Designing a minibinder for a Phytophthora fragariae protein

The target is a reverse transcriptase RNase H-like domain-containing protein from Phytophthora fragariae.

Target sequence: MLPDTSRPFHVVSDASDFAIGCALMQFDAEGRERVVSYQSRQMKPAEKNYPVHDKELLAMRYALIKFRVYLLGEQTFAVYTDHASLRTAMKSPHLSQRMARWLSFFAEYNCVVHYKPGKN

Starting binder sequence: QRSREIRKEFRKLILEAIELLNNGGSKEKKKKVMERVKEFLEKFPHEKTSIQVLILEMLYRALAKRQ

Co-folded model of the target and the binder:
Amino acid sequence: MLPDTSRPFHVVSDASDFAIGCALMQFDAEGRERVVSYQSRQMKPAEKNYPVHDKELLAMRYALIKFRVYLLGEQTFAVYTDHASLRTAMKSPHLSQRMARWLSFFAEYNCVVHYKPGKN
Amino acid sequence: QRSREIRKEFRKLILEAIELLNNGGSKEKKKKVMERVKEFLEKFPHEKTSIQVLILEMLYRALAKRQ
């Protein structure tokens, strides 16, 4: 399927204990949701020890890196991820160097974050 | 166009807050940054789903917890 760069994209990301994954999505002219690309990989050993909410943010970062050519720009896109992950990750009074780098990276993108309805 | 400029200001403020959390600063600088964050969040409550707003709310809370 060829992406239509004149229409908005949205991204779904997800993490498990062992893997991260994401999909780049677009609605076609008839309003039907279409998958443009899938990407996934296994967790690295150090990543398996991350808190659950950090794993979800890792998946979101992975999606933005893999789909950068479609997402970096002026057009707003949506990211659907597990709820409260960003809010929960920031409850600590100390901001880890890893989290500071991730927040700086996320801030470059013109996106809105939606929580996924229901998990799988 | 206006939403783009607002996002640039959010990003600039986010980076300033991150720098303060990581490297520290005077109590006066901390107070000024927190005041500007509060002003921005009060101006744009309807943009709570944007990643910039979510990040800025969290940085505000982190700054408030440090002495």
């Amino acid at each position: 399927m060829l992406p239509d760069t004149s229409r908005p994209f949205h991204v779904v990301s997800d993490a498990s204990d062992f893997a991260i994954g994401c999909a780049l999505m677009q609605f076609d002219a008839e309003g039907r949701e279409r998958v443009v690309s899938y990407q996934s990989r296994q967790m690295k050993p150090a990543e398996k020890n991350y808190p659950v909410h950090d794993k979800e943010l890792l998946a979101m970062r992975y999606a933005l890196i893999k789909f950068r050519v479609y997402l970096l720009g002026e057009q707003t896109f949506a990211v659907y991820t597990d709820h409260a992950s960003l809010r929960t990750a920031m409850k600590s009074p100390h901001l880890s160097q890893r989290m500071a780098r991730w927040l700086s990276f996320f801030a470059e993108y013109n996106c809105v974050v939606h929580y996924k309805p229901g998990k799988n | 166009q206006r939403s783009r400029e607002i996002r640039k200001e959010f990003r600039k403020l986010i980076l300033e807050a991150i720098e303060l959390l990581n490297n520290g600063g005077s109590k006066e600088k901390k107070k000024k940054v927190m005041e500007r964050v509060k002003e921005f969040l009060e101006k744009f409550p309807h943009e709570k789903t944007s990643i910039q707003v979510l990040i800025l709310e969290m940085l505000y809370r982190a700054l408030a917890k440090r002495q």

All structures and binding effects described here are predicted by computation, and none has been measured in a laboratory.

What does T49G do in the loop before the binder's third helix?

Result: Computed binding goes up sharply, and this candidate becomes the working design. Gly49 keeps the backbone hydrogen bond that threonine made with target Val113. Elsewhere, binder Ile55 gains packing on target Ala107, and binder Arg7 and Lys65 gain hydrogen bonds to target Thr76 and the Lys91 backbone, respectively. Glycine allows backbone angles that threonine resists, which may help the binder settle against the target's strand.

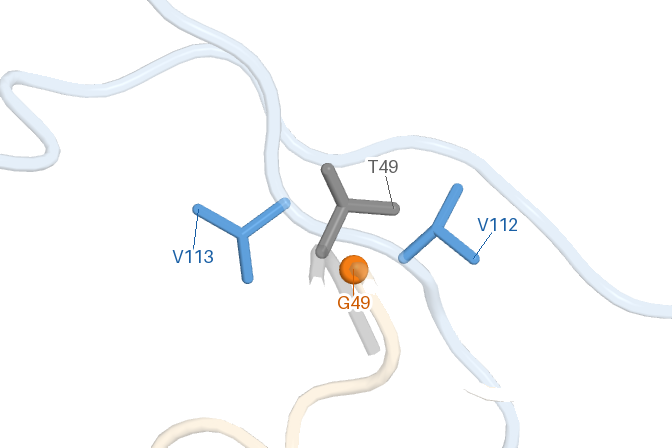
T49G is shown near target Val112 and Val113, with the old side chain in gray, the new one in orange and the target's residues in blue. In every panel, a dashed line is a polar contact in that particular model; the description keeps to bonds found in a majority of the models.

How does the binder fare with R7L in its first helix and Q52L in its third?

Result: The pair is predicted to weaken binding greatly and is dropped. No reliable bound arrangement emerges. In the working design, Arg7 hydrogen-bonds to target Thr76, and Gln52 to the backbone of target Ala107 and Tyr109. Leucine side chains cannot make these bonds, a plausible cause, though the two mutations cannot be judged separately.

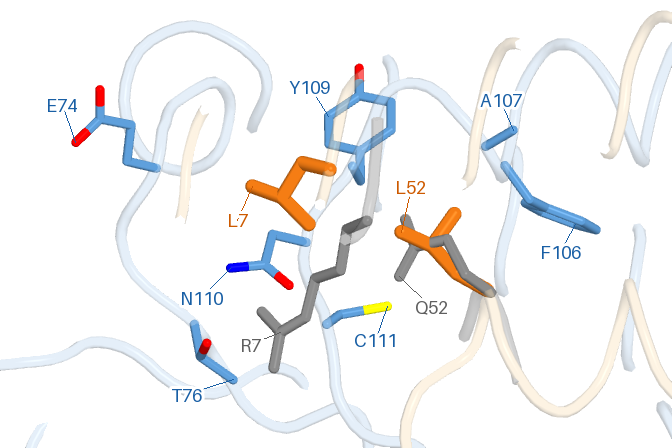
Q52L and R7L are shown with target Glu74, Thr76, Ala107, Tyr109 and Asn110.

What happens when G49A in the loop accompanies I55K and M58Y in the third helix?

Result: This candidate ranks far lower and is discarded. Its position on the target is too uncertain to assign contacts. Ile55 normally rests on target Leu103, Phe106 and Ala107, and Met58 on target Leu86 and Met90. A charged lysine and a bulky tyrosine may suit this hydrophobic surface poorly, while alanine takes away some of the loop's freedom.

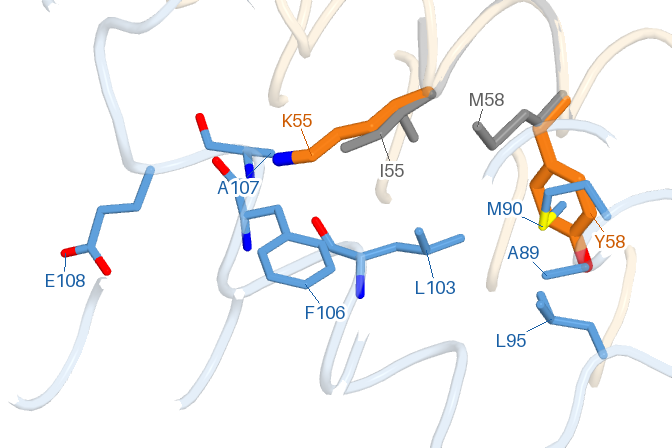
M58Y and I55K, laid onto the earlier design's pose, are shown with target Met90, Leu103, Phe106 and Ala107.

What about exchanging hydrophobic side chains through I18F, I51L and L54F?

Result: Together they are predicted to be severely damaging, so the working design stays. Again, no dependable complex is predicted. The original Ile18 touches target Leu95 and Ala100, Ile51 sits against target Met60, Phe106, Cys111 and Val113, and Leu54 meets target His83 and Val113. All the replacements are hydrophobic too, which suggests that size and shape matter here.

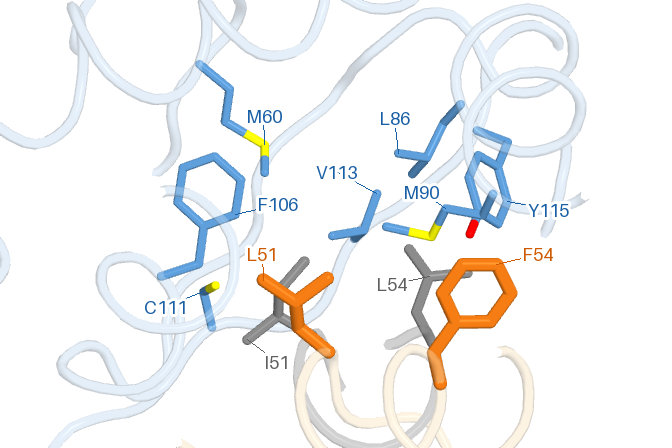
I51L and L54F are shown with target Met60, Leu86, Phe106, Cys111 and Val113.

How do Q52Y and R61T affect the third helix?

Result: Computed binding goes down, and neither is kept. Tyr52 packs against target Ala107 and Asn110 and retains the hydrogen bond to the Tyr109 backbone, but loses glutamine's bond to Ala107. Position 61 trades a glancing contact with target Lys91 for one with Met90, and binder Lys65 loses its bond to the Lys91 backbone. The added packing apparently fails to repay the lost hydrogen bonds.

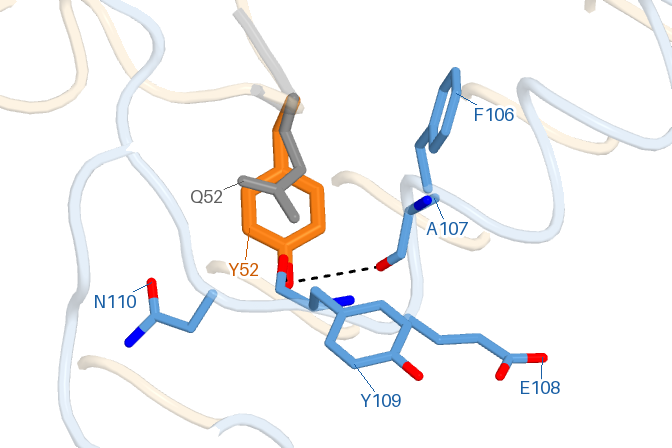
Q52Y is shown with target Ala107, Tyr109 and Asn110.

What follows from L21G in the first helix and R66F in the binder's tail?

Result: The candidate is predicted to bind worse and is set aside. Leu21 packed on target Leu95, and Arg66 grazed target Pro93 and Leu95, whereas neither replacement holds a steady contact. Binder Lys65 also loses its hydrogen bond to the target. Glycine removes a hydrophobic side chain and tends to loosen helices, either of which could contribute.

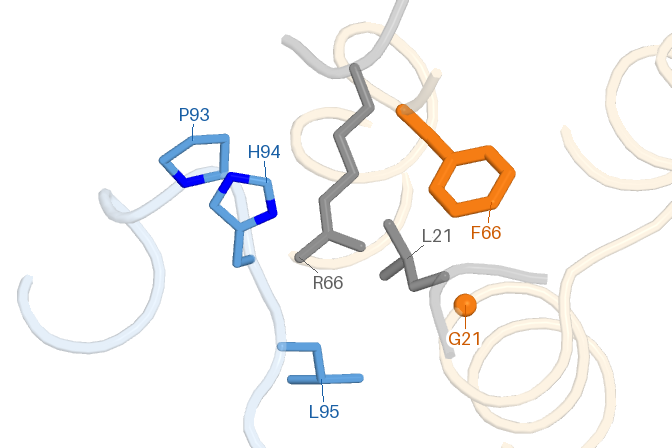
R66F and L21G are shown with target Pro93, His94 and Leu95.

What does R61Q do alone, late in the third helix?

Result: It is predicted to be tolerated, with essentially no change, and is not adopted. Arg61 only brushed target Lys91, and glutamine makes no lasting contact. Binder Leu21 also slips off target Leu95 without evident cost. The arginine seems to contribute little.

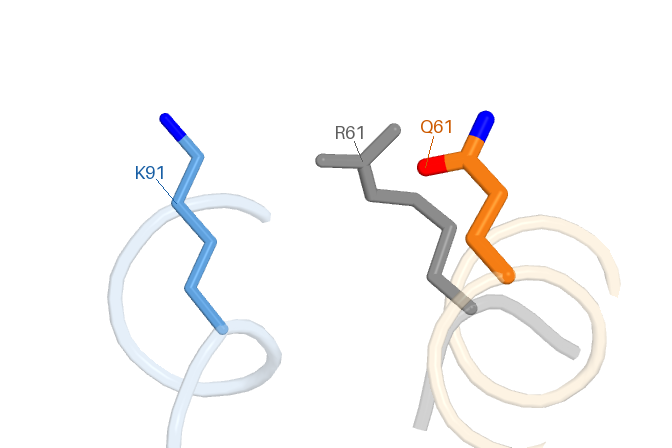
R61Q is shown with target Lys91.

And if R61N is combined with M58I, about a turn earlier in that helix?

Result: This combination is predicted to strengthen binding and becomes the working design. Ile58 packs on target Leu86 and Met90 just as methionine did, while Asn61 gives up the faint contact with target Lys91. The contacts do not explain the gain. Isoleucine is less flexible and may pay less for being held in place, but its effect is not isolated.

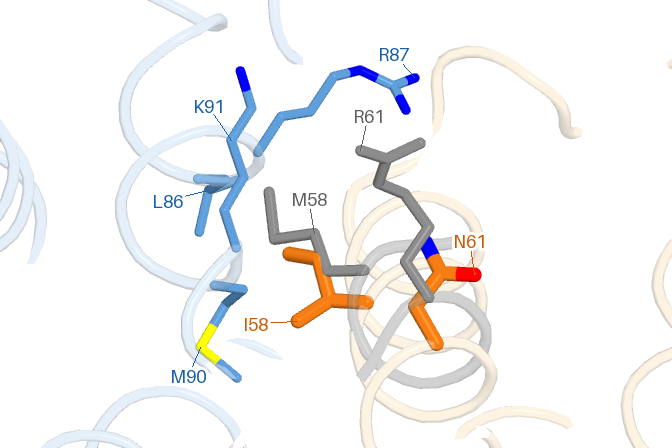
M58I and R61N are shown with target Leu86, Arg87, Met90 and Lys91.

What happens when Q52A and I58A shorten two side chains in the third helix?

Result: Computed binding falls steeply, and both are rejected. Ala52 cannot make glutamine's hydrogen bonds to the backbone of target Ala107 and Tyr109. Ala58 still reaches target Met90 but no longer Leu86, and binder Ile55 loses target Ala107. New packing by binder Ile18 and Leu54 does not appear to compensate.

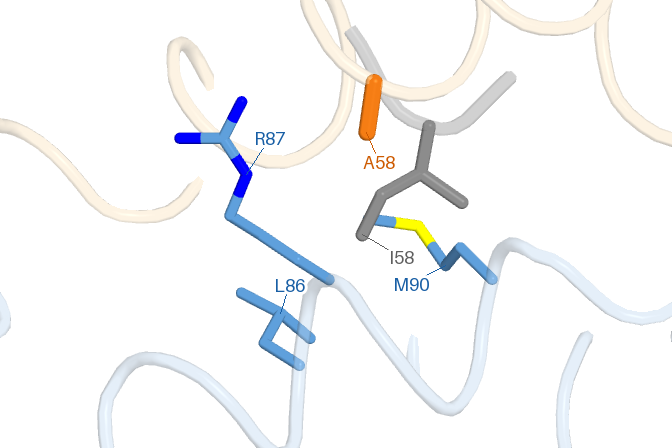
I58A is shown with target Leu86, Arg87 and Met90.

How do R7H and L21A in the first helix fare alongside I58V?

Result: The candidate ranks lower, leaving the working design in place. His7 packs on target Asn110 but lacks arginine's hydrogen bond to target Thr76, and binder Arg11 loses target Ala107. Ala21 still meets target Leu95, and Val58 still meets target Leu86 and Met90. The lost bond or looser packing by smaller side chains could be responsible, despite added contacts from binder Asn61 and Lys65.

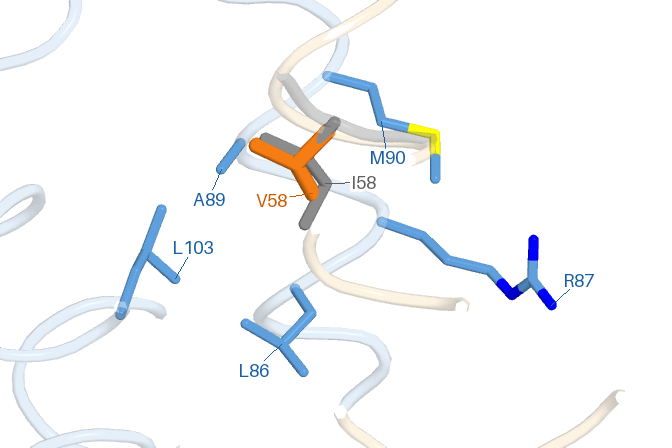
I58V is shown with target Leu86, Met90 and Leu103.

What is the effect of K65R at the end of the third helix?

Result: Computed binding stays about level, and lysine is retained. Lys65 hydrogen-bonds to the backbone of target Lys91 and packs on Pro93. Arginine instead bonds to the backbone of target Met90 and Ser92 and packs on Lys91. Both long, positively charged side chains seem able to find partners along this stretch.

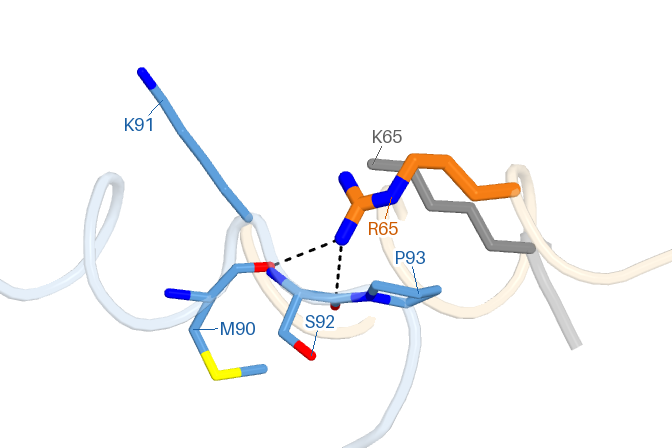
K65R is shown with target Met90, Lys91, Ser92 and Pro93.

What do R4P, L21A and N22I do at the two ends of the first helix?

Result: The set is predicted to be advantageous and is carried forward. Asn22 hardly reached target Ala100, whereas Ile22 packs on target Leu95, Gln97 and Ala100. Ala21 only skims Leu95, and Pro4 keeps contact with target Glu74 but loses arginine's salt bridge. Binder Ile18 gains target Leu103, while binder Arg2 and Arg7 engage target Asn110. Wider hydrophobic coverage is a likely benefit, though no mutation can be credited alone.

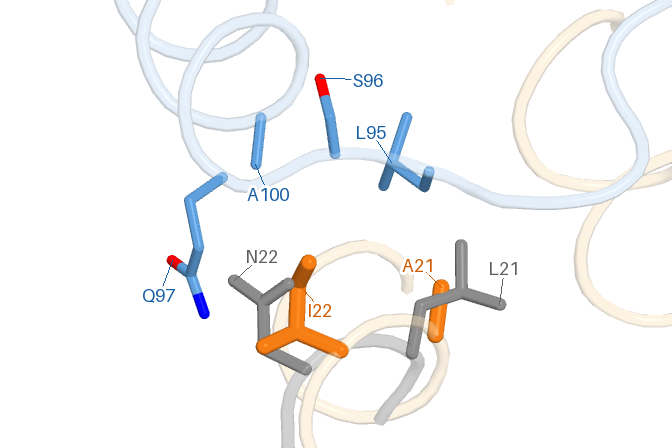
N22I and L21A are shown with target Leu95, Gln97 and Ala100.

How does R11D in the first helix work with S50N in the loop?

Result: The pair is predicted to weaken binding and is not kept. Arg11 lay lightly against target Ala107 and Glu108, but aspartate makes no steady contact and may be repelled by the glutamate. Asn50, like serine, only grazes target Cys111 and Val112. Despite some new contacts elsewhere, binder Pro4, Arg7 and Ile14 all lose packing, suggesting that the first helix has shifted.

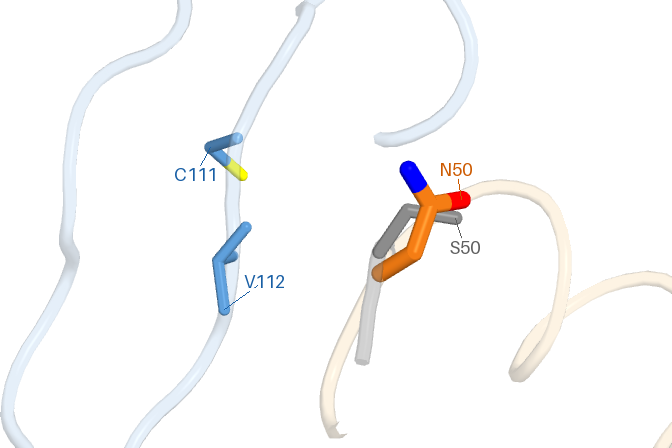
S50N is shown with target Cys111 and Val112.

What if S50N comes instead with A62V in the third helix?

Result: This candidate is predicted to bind better and becomes the working design. Asn50 now hydrogen-bonds to target Asn110 and the Cys111 backbone. Val62 lightly touches target Pro93 and Leu95, where alanine had no steady contact, and binder Ile18 gains Leu95. Some contacts are lost, including binder Gln52's bond to target Tyr109. Since S50N occurs in both candidates, the previous decline probably owes more to R11D.

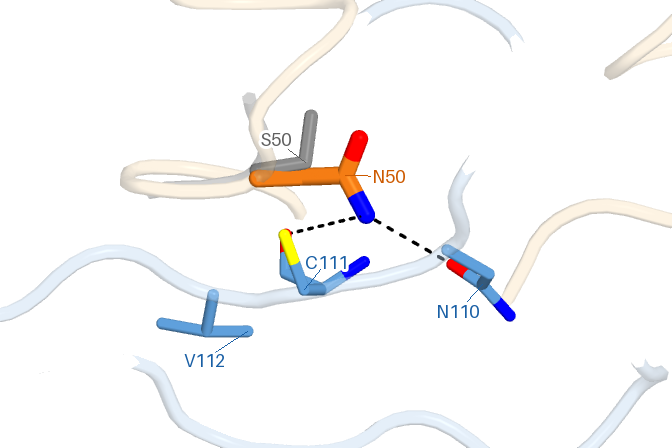
S50N is shown with target Asn110, Cys111 and Val112.

What does reversing a charge in the tail with R66E do?

Result: The ranking hardly moves, and the mutation is left out. Arg66 made only a marginal contact with target Pro93, and glutamate makes no consistent one. This position probably lies too far toward the edge for its charge to matter much.

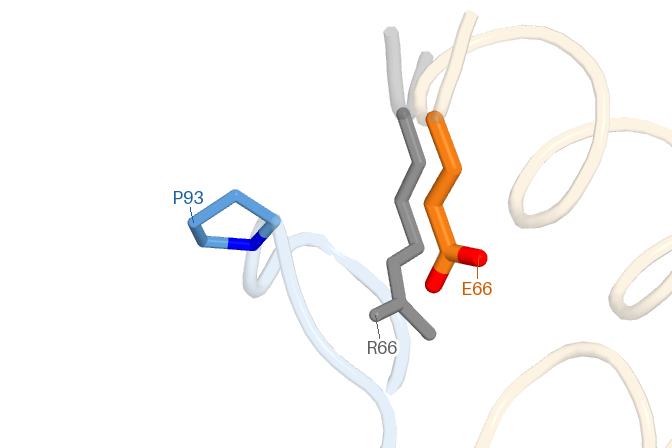
R66E is shown with target Pro93.

What comes of I14S in the first helix together with N50R in the loop?

Result: Computed binding drops a long way, so both are discarded. Ser14 loses isoleucine's packing on target Ala107, and binder Ile18 loses target Leu95. Arg50 keeps a hydrogen bond to target Asn110 and adds one to Thr76, but gives up the Cys111 backbone. Binder Gln52 also regains its bond to target Tyr109. The new polar contacts seem unable to replace what is lost.

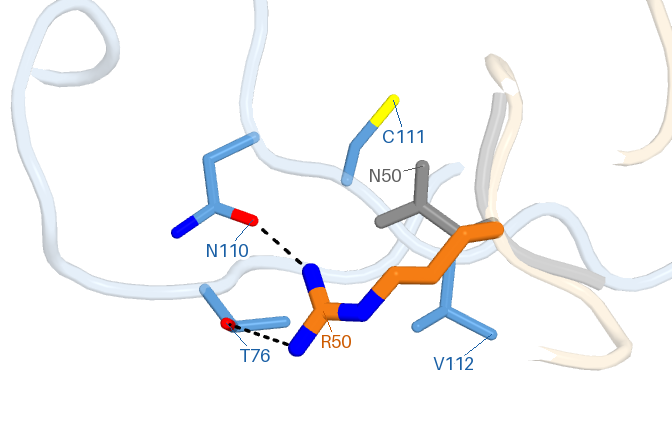
N50R is shown with target Thr76, Asn110 and Cys111.

How does I14T fare when paired with K65N?

Result: The candidate is predicted to bind much worse and is dropped. Thr14 scarcely reaches target Ala107, while position 65 swaps faint contacts with target Met90 and Lys91 for faint ones with Ser92 and Pro93. Binder Glu57 loses its salt bridge to target Arg87, and binder Pro4 leaves target Glu74. Both polar replacements of Ile14 accompany large declines, pointing to a hydrophobic requirement, although neither is tested alone.

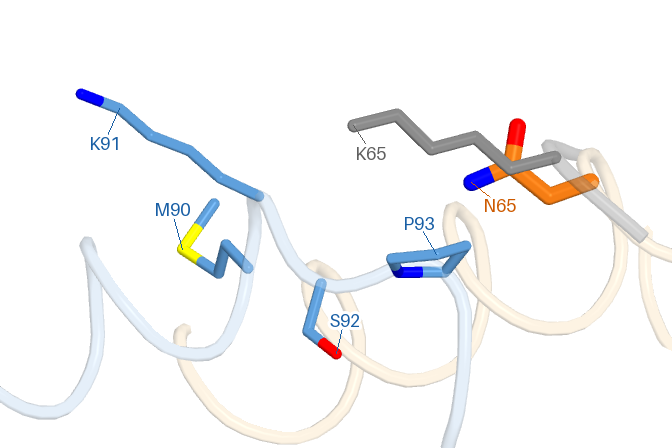
K65N is shown with target Met90, Lys91, Ser92 and Pro93.

What does I18F do by itself in the first helix?

Result: It ranks lower, and isoleucine stays. Phe18 touches the same target residues, Leu95, Ala100, Leu103 and Ser104. However, binder Leu15 loses target Ser104, and binder Ala21 and Ile22 lose target Leu95. The larger ring may prop its neighbors away from the surface, outweighing contacts gained by binder Ile58 and Lys65.

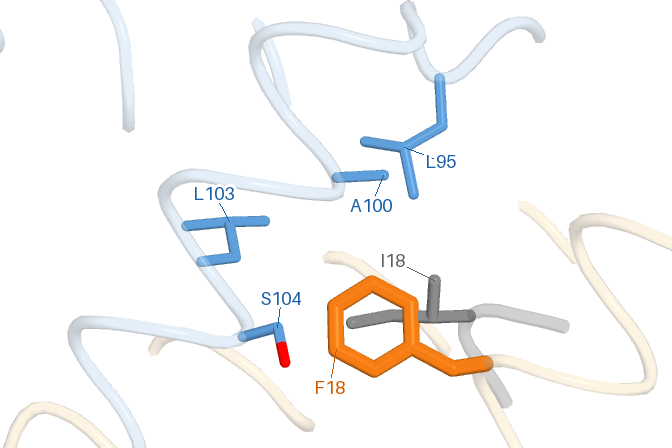
I18F is shown with target Leu95, Ala100, Leu103 and Ser104.

Which design is best overall?

It is the working design carrying R4P, L21A, N22I, T49G, S50N, M58I, R61N and A62V. It is predicted to bind far better than the starting binder, and its interface is modelled with confidence.

Final binder sequence: QRSPEIRKEFRKLILEAIELAINGGSKEKKKKVMERVKEFLEKFPHEKGNIQVLILEILYNVLAKRQ

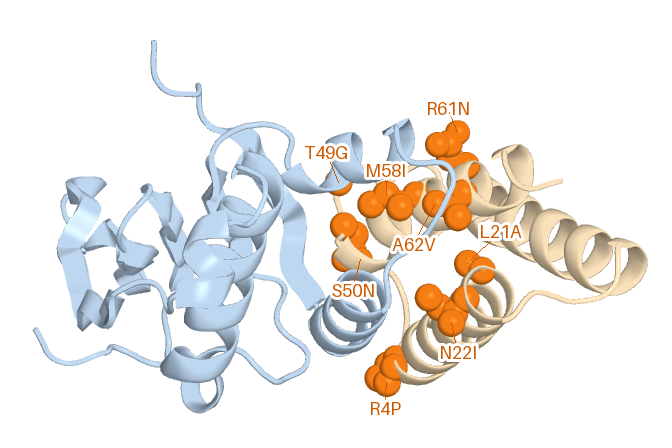
The whole final complex is shown with the target in pale blue, the binder in pale orange and the side chains that differ from the start as orange spheres.

What does this target want from a binder?

The predictions favor aliphatic side chains on two helices. In the first, binder Ile14, Ile18 and Ile22 cover target Ala107, Leu103, Ala100 and Leu95. In the third, binder Ile51, Leu54, Ile55 and Ile58 cover target Val113, Phe106, Leu103, Leu86 and Met90.

They also favor hydrogen bonds to the target's backbone, from binder Gly49 to Val113, Asn50 and Ile51 to Cys111, and Gln52 to Ala107. Glycine at 49 is the clearest single gain. At the rim, binder Arg7, Arg11 and Glu57 form salt bridges with target Glu74, Glu108 and Arg87, respectively, while binder positions 61, 65 and 66 accept some variation.

The predictions argue against a bulky ring at binder position 18. With less certainty, because these mutations come in groups, they also disfavor aromatics at 54 and 58, polar residues at 14, lysine at 55, alanine at 58, an acid at 11, and replacing Arg7 or Gln52.